Designing a minibinder against a DUF3597 domain

A serine at the end of a loop, just before a helix begins, is the landmark of this site. It belongs to the target, a DUF3597 domain-containing protein from Verrucomicrobiae, and our starting point is a 67-residue minibinder modelled against it.

Target sequence: MSKFSQLMGRISGKTEEAVAEDSTSPVADMDVAARLTALAGENTEELDWKRSIVDLLKLVGMDTSYGARKELALELGYLQAEIDSKGSAEMNLWLHGEVLKKLVENGATVPAELLG

Starting binder: QITLTPEQQQQAADMFDSMGGEEFDFIFGQLSDESGAKILAKMSKKQKKELKKKYPYYYYYYYDYLN

Here is the predicted structure of the unmutated complex.
């Protein structure tokens, strides 16, 4: 299962088996901002998923390491050459925005101000 | 892009409390990602809280870079 599919499943609360079996997107018709806000309210840390890809991944229980972020970015179409020329900080900004855009492409509702 | 020595990074962190918004943008807009991240890492907890409040874009830019 791709890292992005894992991310969608974690946001929705579905198991990996349920995600793989279901032909519809795990986040279809979901208000993702409301869902992530609720998860943040359950968390003992103050995680700012609206601004930070690291905090977003932590909130949903995924690997937050640089290697994991790079792997997800490459999966979503970021280029190694772009990392080499612009550095990993630019990759992180792109990744945060691209994750939210891909959620919308998969049927989620995300407030326009978060999409850049 | 400007790369700073560890001493210059500490000096920049020490100067943060006296920077205005225009000075901040001018200085941090020229830094390499590594230098900006290392300045953030040298900031006190109080300074980081103030940076997060005043300049959330720069705070999370370097926060994600460091983690």
């Amino acid at each position: 299962m791709s890292k992005f599919s894992q991310l969608m499943g974690r946001i929705s609360g579905k198991t990996e088996e349920a995600v793989a079996e279901d032909s519809t997107s795990p986040v279809a018709d979901m208000d993702v901002a409301a869902r992530l806000t609720a998860l943040a309210g359950e968390n003992t840390e103050e995680l700012d998923w609206k601004r930070s890809i690291v905090d977003l991944l932590k909130l949903v229980g995924m690997d937050t390491s640089y290697g994991a972020r790079k792997e997800l970015a490459l999966e979503l179409g970021y280029l190694q050459a772009e990392i080499d020329s612009k550095g990993s900080a630019e990759m992180n900004l792109w990744l945060h925005g691209e994750v939210l855009k891909k959620l919308v492409e998969n049927g989620a509702t995300v407030p326009a101000e978060l999409l850049g | 892009q400007i790369t700073l020595t560890p001493e210059q990074q500490q000096q920049a962190a020490d100067m943060f409390d006296s920077m205005g918004g225009e000075e901040f943008d001018f200085i941090f807009g020229q830094l390499s990602d590594e230098s900006g991240a290392k300045i953030l890492a040298k900031m006190s907890k109080k300074q980081k809280k103030e940076l997060k409040k005043k300049y959330p874009y720069y705070y999370y830019y370097y926060y994600d870079y460091l983690n």

Every structure and binding effect here is computed, and none is measured.

The serine is S52. Around it on the target lie D48 and R51 in the loop and I53, V54 and D55 in the helix. Other helices supply R69, A89, E90, N92 and L93. The binder meets this surface mainly with its tyrosine-rich fifth helix. Each step makes one or more substitutions in the baseline, meaning the best design so far.

Step 1. Of the baseline and the Y63R variant, the better predicted binder is the baseline, by far. Y63, in the binder's fifth helix, rests against target S52, V54 and D55 and hydrogen-bonds to D55. Arginine could in principle pair with that aspartate, but in this sequence it gives no reliable docking arrangement.

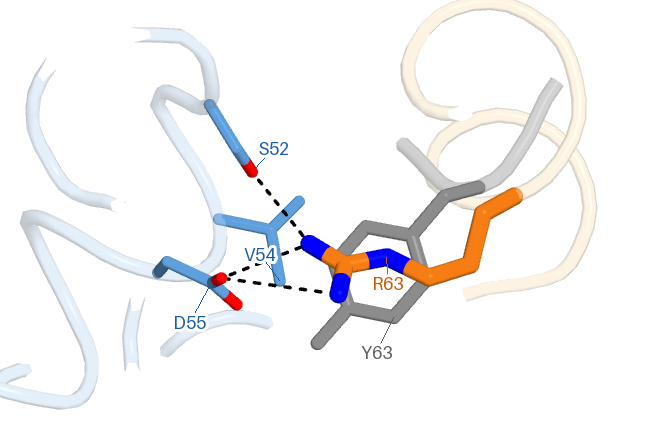
Y63R beside target S52, V54 and D55, with the old side chain gray, the new one orange and target residues blue. Each close-up shows one of several predicted models, with close polar atoms joined by dashes; the text counts only contacts that most of the models share.

Step 2. With D64V, predicted binding drops steeply. Binder D64, also in the fifth helix, hydrogen-bonds to target S52 and the backbone of I53 and V54, while its own backbone bonds to R69 and N92. The variant cannot be placed with confidence. Exposed amides at the start of a helix welcome a carboxylate, so valine probably fails for lack of hydrogen-bond acceptors.

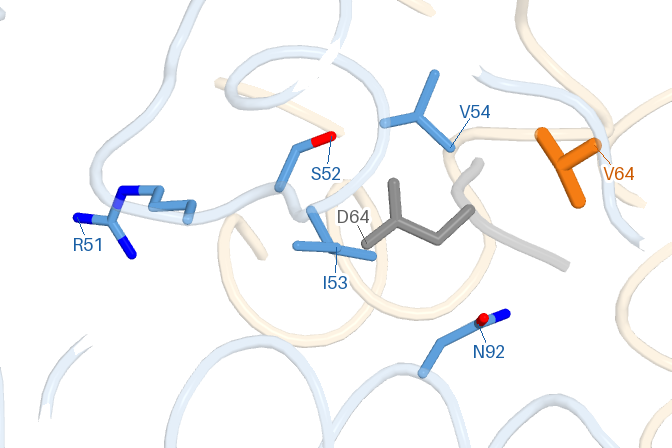
D64V, overlaid on the baseline pose, with target S52, I53, V54 and N92.

Step 3. Y60R is predicted to reduce affinity greatly. The binder's Y60 ring lies against target D48, R51 and S52, with a hydrogen bond to D48. No dependable complex emerges with arginine, which may fit the loop poorly and brings a positive charge near R51.

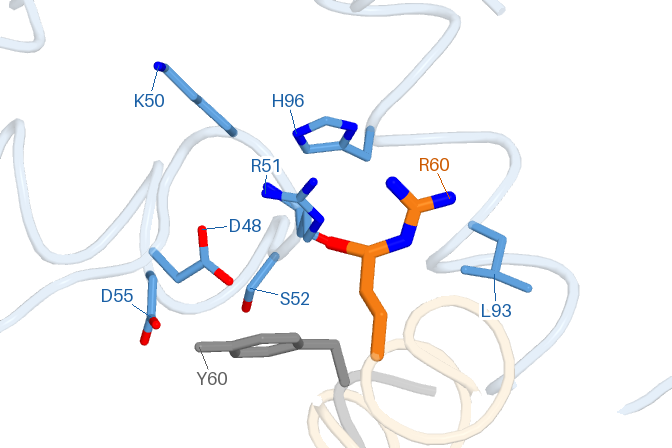
Y60R with target D48, R51 and S52.

Step 4. Next comes N67Q, which improves predicted affinity. The binder's last residue, just beyond the helix, keeps touching target V54 but loses its backbone hydrogen bond to R69. Binder D64 also loses its bonds to V54 and N92. These contacts do not explain the gain. Q67 joins the baseline.

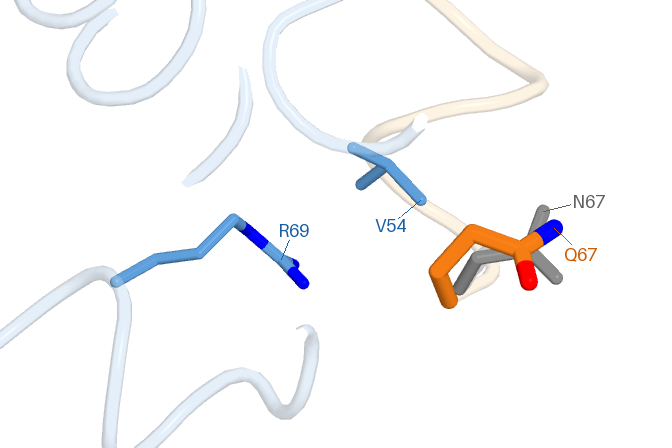
N67Q with target V54 and R69.

Step 5. Y61W yields a binder expected to grip the target less firmly. Binder Y61 covers target A89 and L93, and tryptophan keeps both contacts while adding E90. A larger, mostly nonpolar ring may be a poor neighbor for that carboxylate, so extra contact need not help.

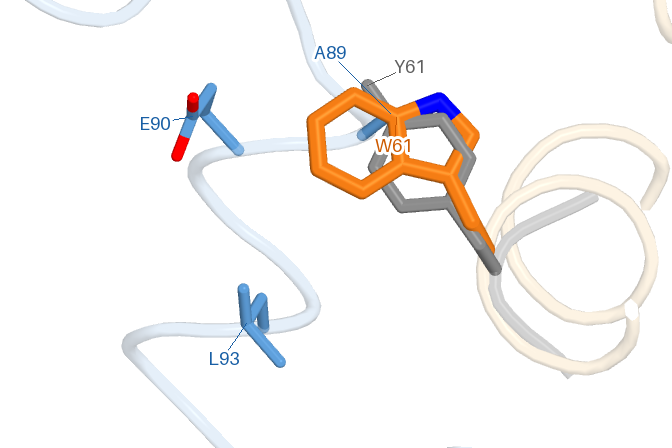
Y61W with target A89, E90 and L93.

Step 6. Between the baseline and a variant carrying D33E, Y60R, Y63I and D64I, the prediction strongly favors the baseline. D33, in the binder's third helix, touches target A89, and the other three residues surround target S52. The variant has no convincing placement. Y60R is already damaging alone, and isoleucine cannot form the side-chain hydrogen bonds of Y63 or D64, but the blame cannot be divided.

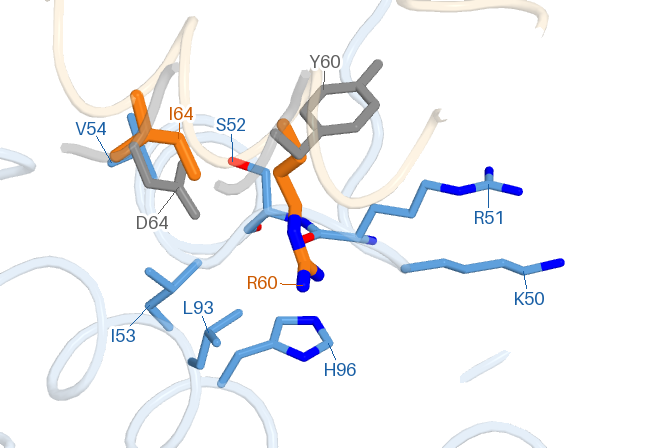
Y60R and D64I, overlaid on the baseline pose, with target R51, S52, I53 and V54.

Step 7. If Y60N, Y61L, D64V and Y65S are applied together, modelled binding falls sharply. The binder gives up its rings against the target's S52 loop and A89/L93 patch, along with the carboxylate at 64, and its position becomes uncertain. Judging from step 2, D64V might suffice to cause this.

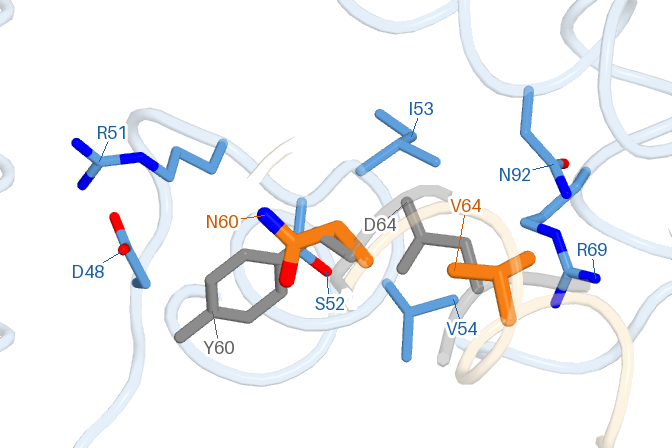
D64V and Y60N, overlaid on the baseline pose, with target D48, R51, S52 and V54.

Step 8. Y61R is predicted to enhance affinity. Arginine keeps the tyrosine's contacts with target A89 and L93 and adds a salt bridge to E90, although binder Y63 loses touch with V54. Its long aliphatic stem and charged tip seem well suited to a nonpolar patch with an acidic edge. R61 is carried forward.

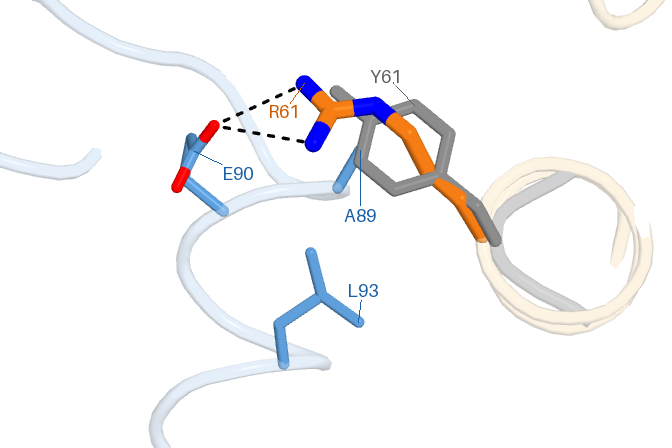
Y61R with target A89, E90 and L93.

Step 9. Now consider Q67L, which severely weakens predicted affinity. Binder Q67 touches target V54, so leucine looks plausible, yet the variant finds no well-defined docking position. The terminus may need a polar group as well as reach.

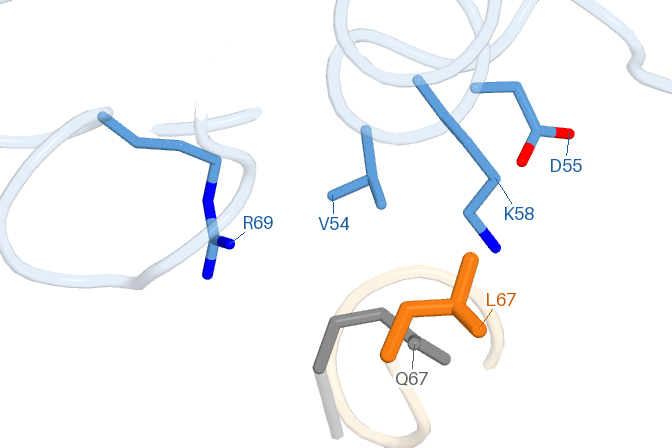
Q67L with target V54, D55 and R69.

Step 10. A41K with Y63R yields a binder predicted to hold the target more firmly. Position 41, in the binder's third helix, makes no lasting contact before or after. R63 hydrogen-bonds to target S52 and replaces the tyrosine's hydrogen bond to D55 with a salt bridge. Binder K52 gains a salt bridge to target E46, while binder D64 regains its backbone bond to R69 but loses its I53 bond and its packing against S52 and N92.

Y63R fares badly in step 1, so its effect evidently depends on context: Q67, R61, K41 or some combination may make the difference. Both substitutions enter the baseline.

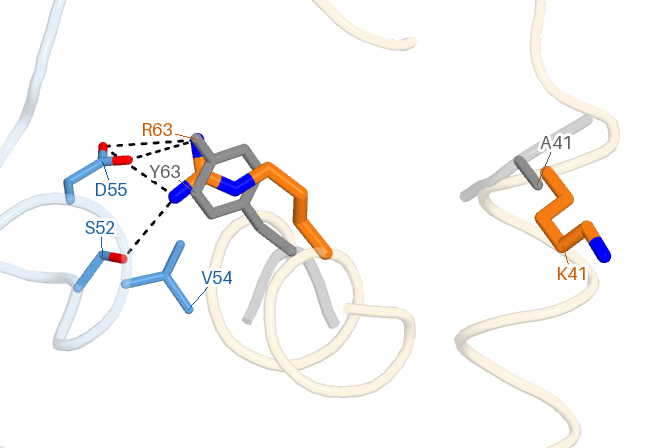
Y63R, from the variant that also carries A41K, with target S52, V54 and D55.

Step 11. Of the baseline and the variant with M15A, S32D, I39V and Y60F, the better predicted binder is the variant. The first three positions, in the binder's first helix, a loop and its third helix, have no persistent target contact. F60 lies against target D48, R51 and S52 just as Y60 does. The tyrosine no longer bonds to D48 in this baseline, so its hydroxyl appears dispensable. The contacts single out no cause for the gain, and all four substitutions are kept.

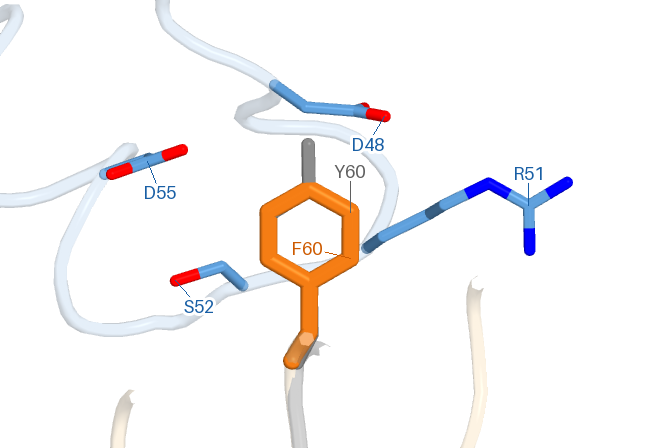
Y60F with target D48, R51, S52 and D55.

Step 12. With D64M, expected binding goes far down. Binder D64 now hydrogen-bonds to target S52, touches V54 and bonds through its backbone to R69. Methionine leaves the complex poorly defined, suggesting that a flexible nonpolar chain replaces the carboxylate no better than valine does.

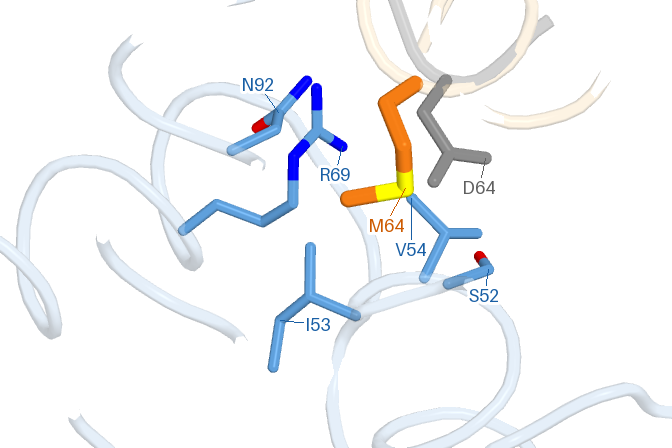
D64M, overlaid on the baseline pose, with target S52, V54 and R69.

Step 13. Q67N, a return to the starting residue, is predicted to reduce affinity greatly. In the current baseline, binder Q67 lies against target V54 and R69, hydrogen-bonds to target T64 and makes a backbone bond to R69. Asparagine keeps only the backbone bond, and binder Y65 loses target A89. Being one methylene shorter probably puts those side-chain contacts out of reach.

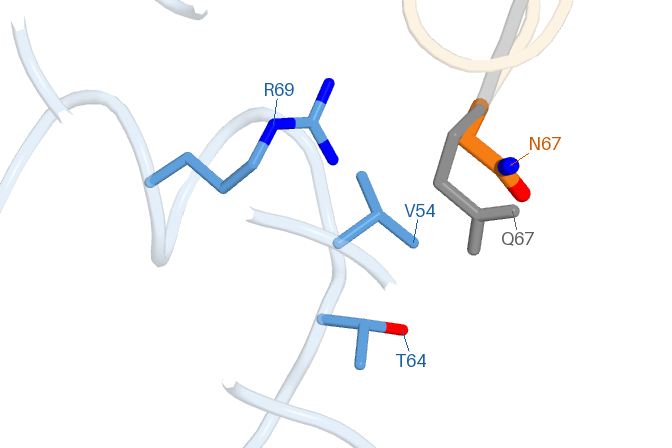
Q67N with target V54, T64 and R69.

Step 14. Take F60W and D64S together: they weaken predicted affinity drastically. The contacts of binder F60 and D64 around target S52 give way to an uncertain placement. Tryptophan may be too bulky and serine too short or lacking the needed charge, but neither is tested alone.

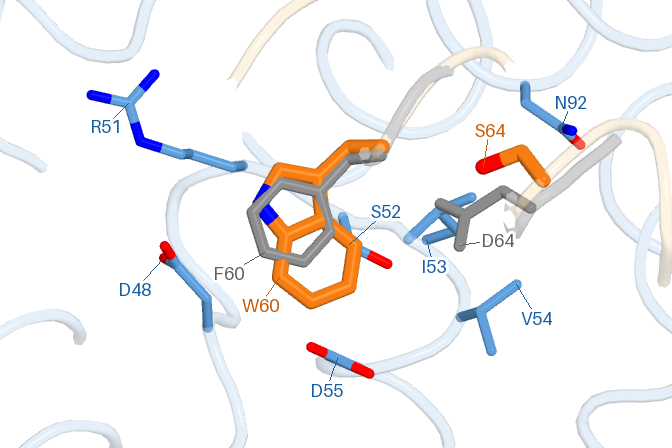
D64S and F60W, overlaid on the baseline pose, with target D48, R51, S52 and V54.

Step 15. R63H yields a binder with a weaker predicted grip. Histidine hydrogen-bonds to target D55 but gives up arginine's salt bridge there and its bond to S52. Binder Q67 also loses its T64 bond and R69 packing. Binder K52 gains a salt bridge to target D48, and D64 recovers contacts with S52 and I53, but these apparently do not compensate.

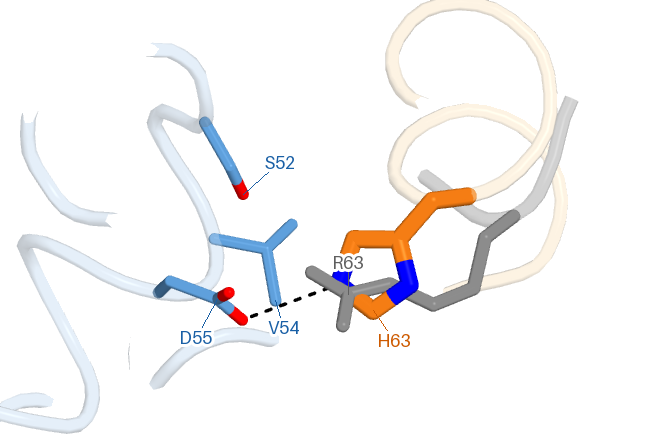
R63H with target S52, V54 and D55.

Step 16. Between the baseline and the variant with D33Y and P56H, the baseline is predicted to bind far better. Binder D33 touches target A89, and P56, in the fifth helix, rests against target R51. With both enlarged, no trustworthy complex results. Crowding or the loss of proline's rigidity could be responsible, but the two effects cannot be separated.

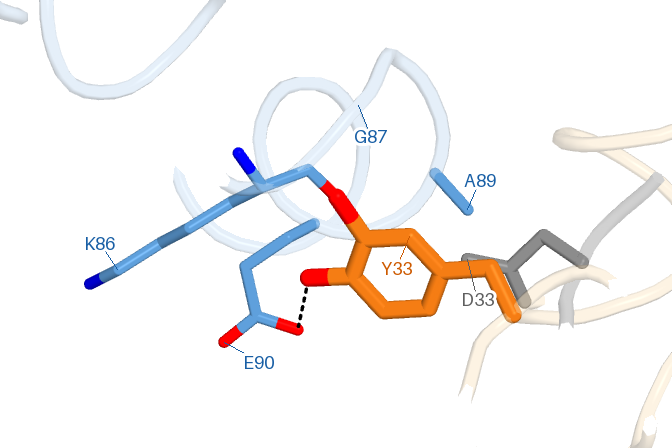
D33Y with target K86, G87, A89 and E90.

Step 17. If D64E is applied, predicted binding plunges. Glutamate keeps the charge, yet the variant cannot be docked reliably. An extra methylene presumably displaces the carboxylate from target S52, implying that binder position 64 needs aspartate's geometry as well as its chemistry.

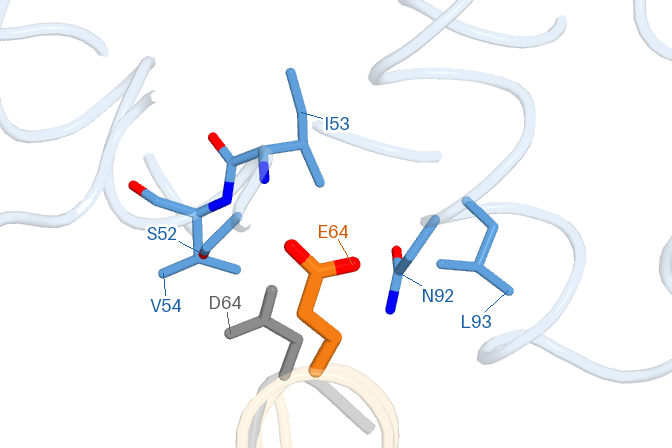
D64E, overlaid on the baseline pose, with target S52, I53 and V54.

Step 18. R61E is expected to reduce affinity by a wide margin. Binder R61 touches target A89 and pairs with E90, whereas the variant has no clear binding arrangement. Repulsion between the two glutamates is the likely reason.

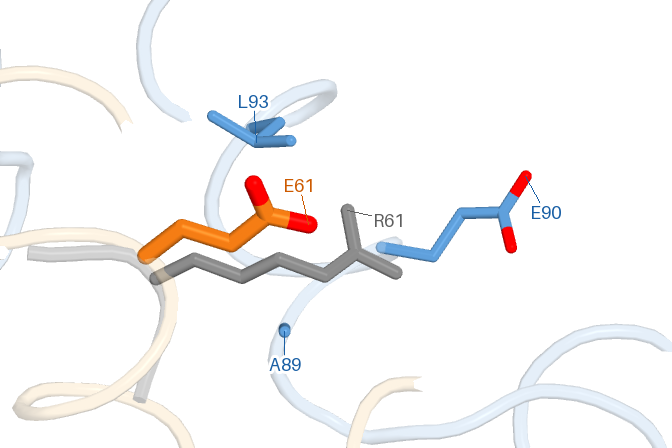
R61E with target A89, E90 and L93.

Step 19. Now combine K52E, F60L, R61E and Q67E: predicted affinity weakens greatly. K52, in the binder's fourth helix, only grazes target E46, while F60, R61 and Q67 hold the target's S52 loop, E90 and the T64/R69 region respectively. The variant's placement is unreliable. Added negative charge probably suits this partly acidic surface poorly, though R61E alone already causes a large predicted loss.

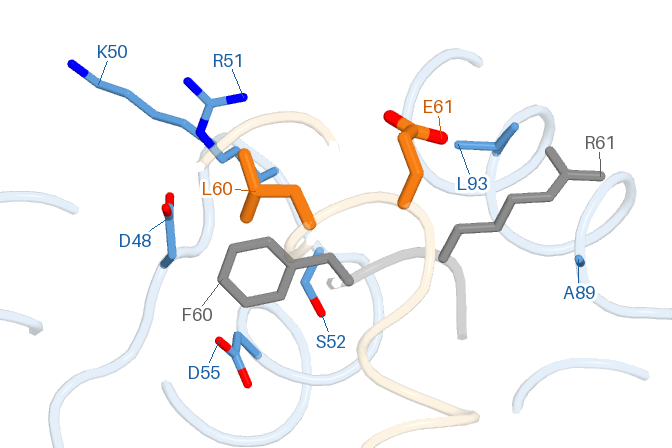
R61E and F60L, overlaid on the baseline pose, with target D48, R51, S52 and A89.

The best design overall is the baseline from step 11, carrying M15A, S32D, I39V, A41K, Y60F, Y61R, Y63R and N67Q. It is predicted to bind far better than the start, and its interface is modelled with confidence.

Final binder: QITLTPEQQQQAADAFDSMGGEEFDFIFGQLDDESGAKVLKKMSKKQKKELKKKYPYYYFRYRDYLQ

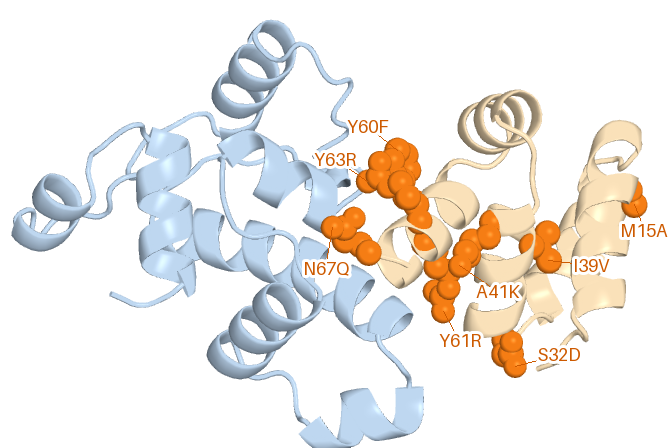
The final complex, with the target pale blue, the binder pale orange and side chains that differ from the start as orange spheres.

What does this target want? The predictions favor a helix that presents aspartate at binder position 64 to target S52, with a phenylalanine or tyrosine ring at 60 against D48, R51 and S52. They favor arginine at 61, reaching over A89 to E90, and, in the later sequence context, arginine at 63 to engage D55 and S52. At 67 they favor glutamine, long and polar enough to reach V54, T64 and R69. Binder P56 on target R51, Y57 on L93, and D33 and Y65 on A89 complete the interface, though none is varied alone.

The predictions argue against replacing D64, even with glutamate, and against arginine at 60, tryptophan or glutamate at 61, histidine at 63, and leucine or asparagine at 67. They also discourage changing several of the central contact residues at once.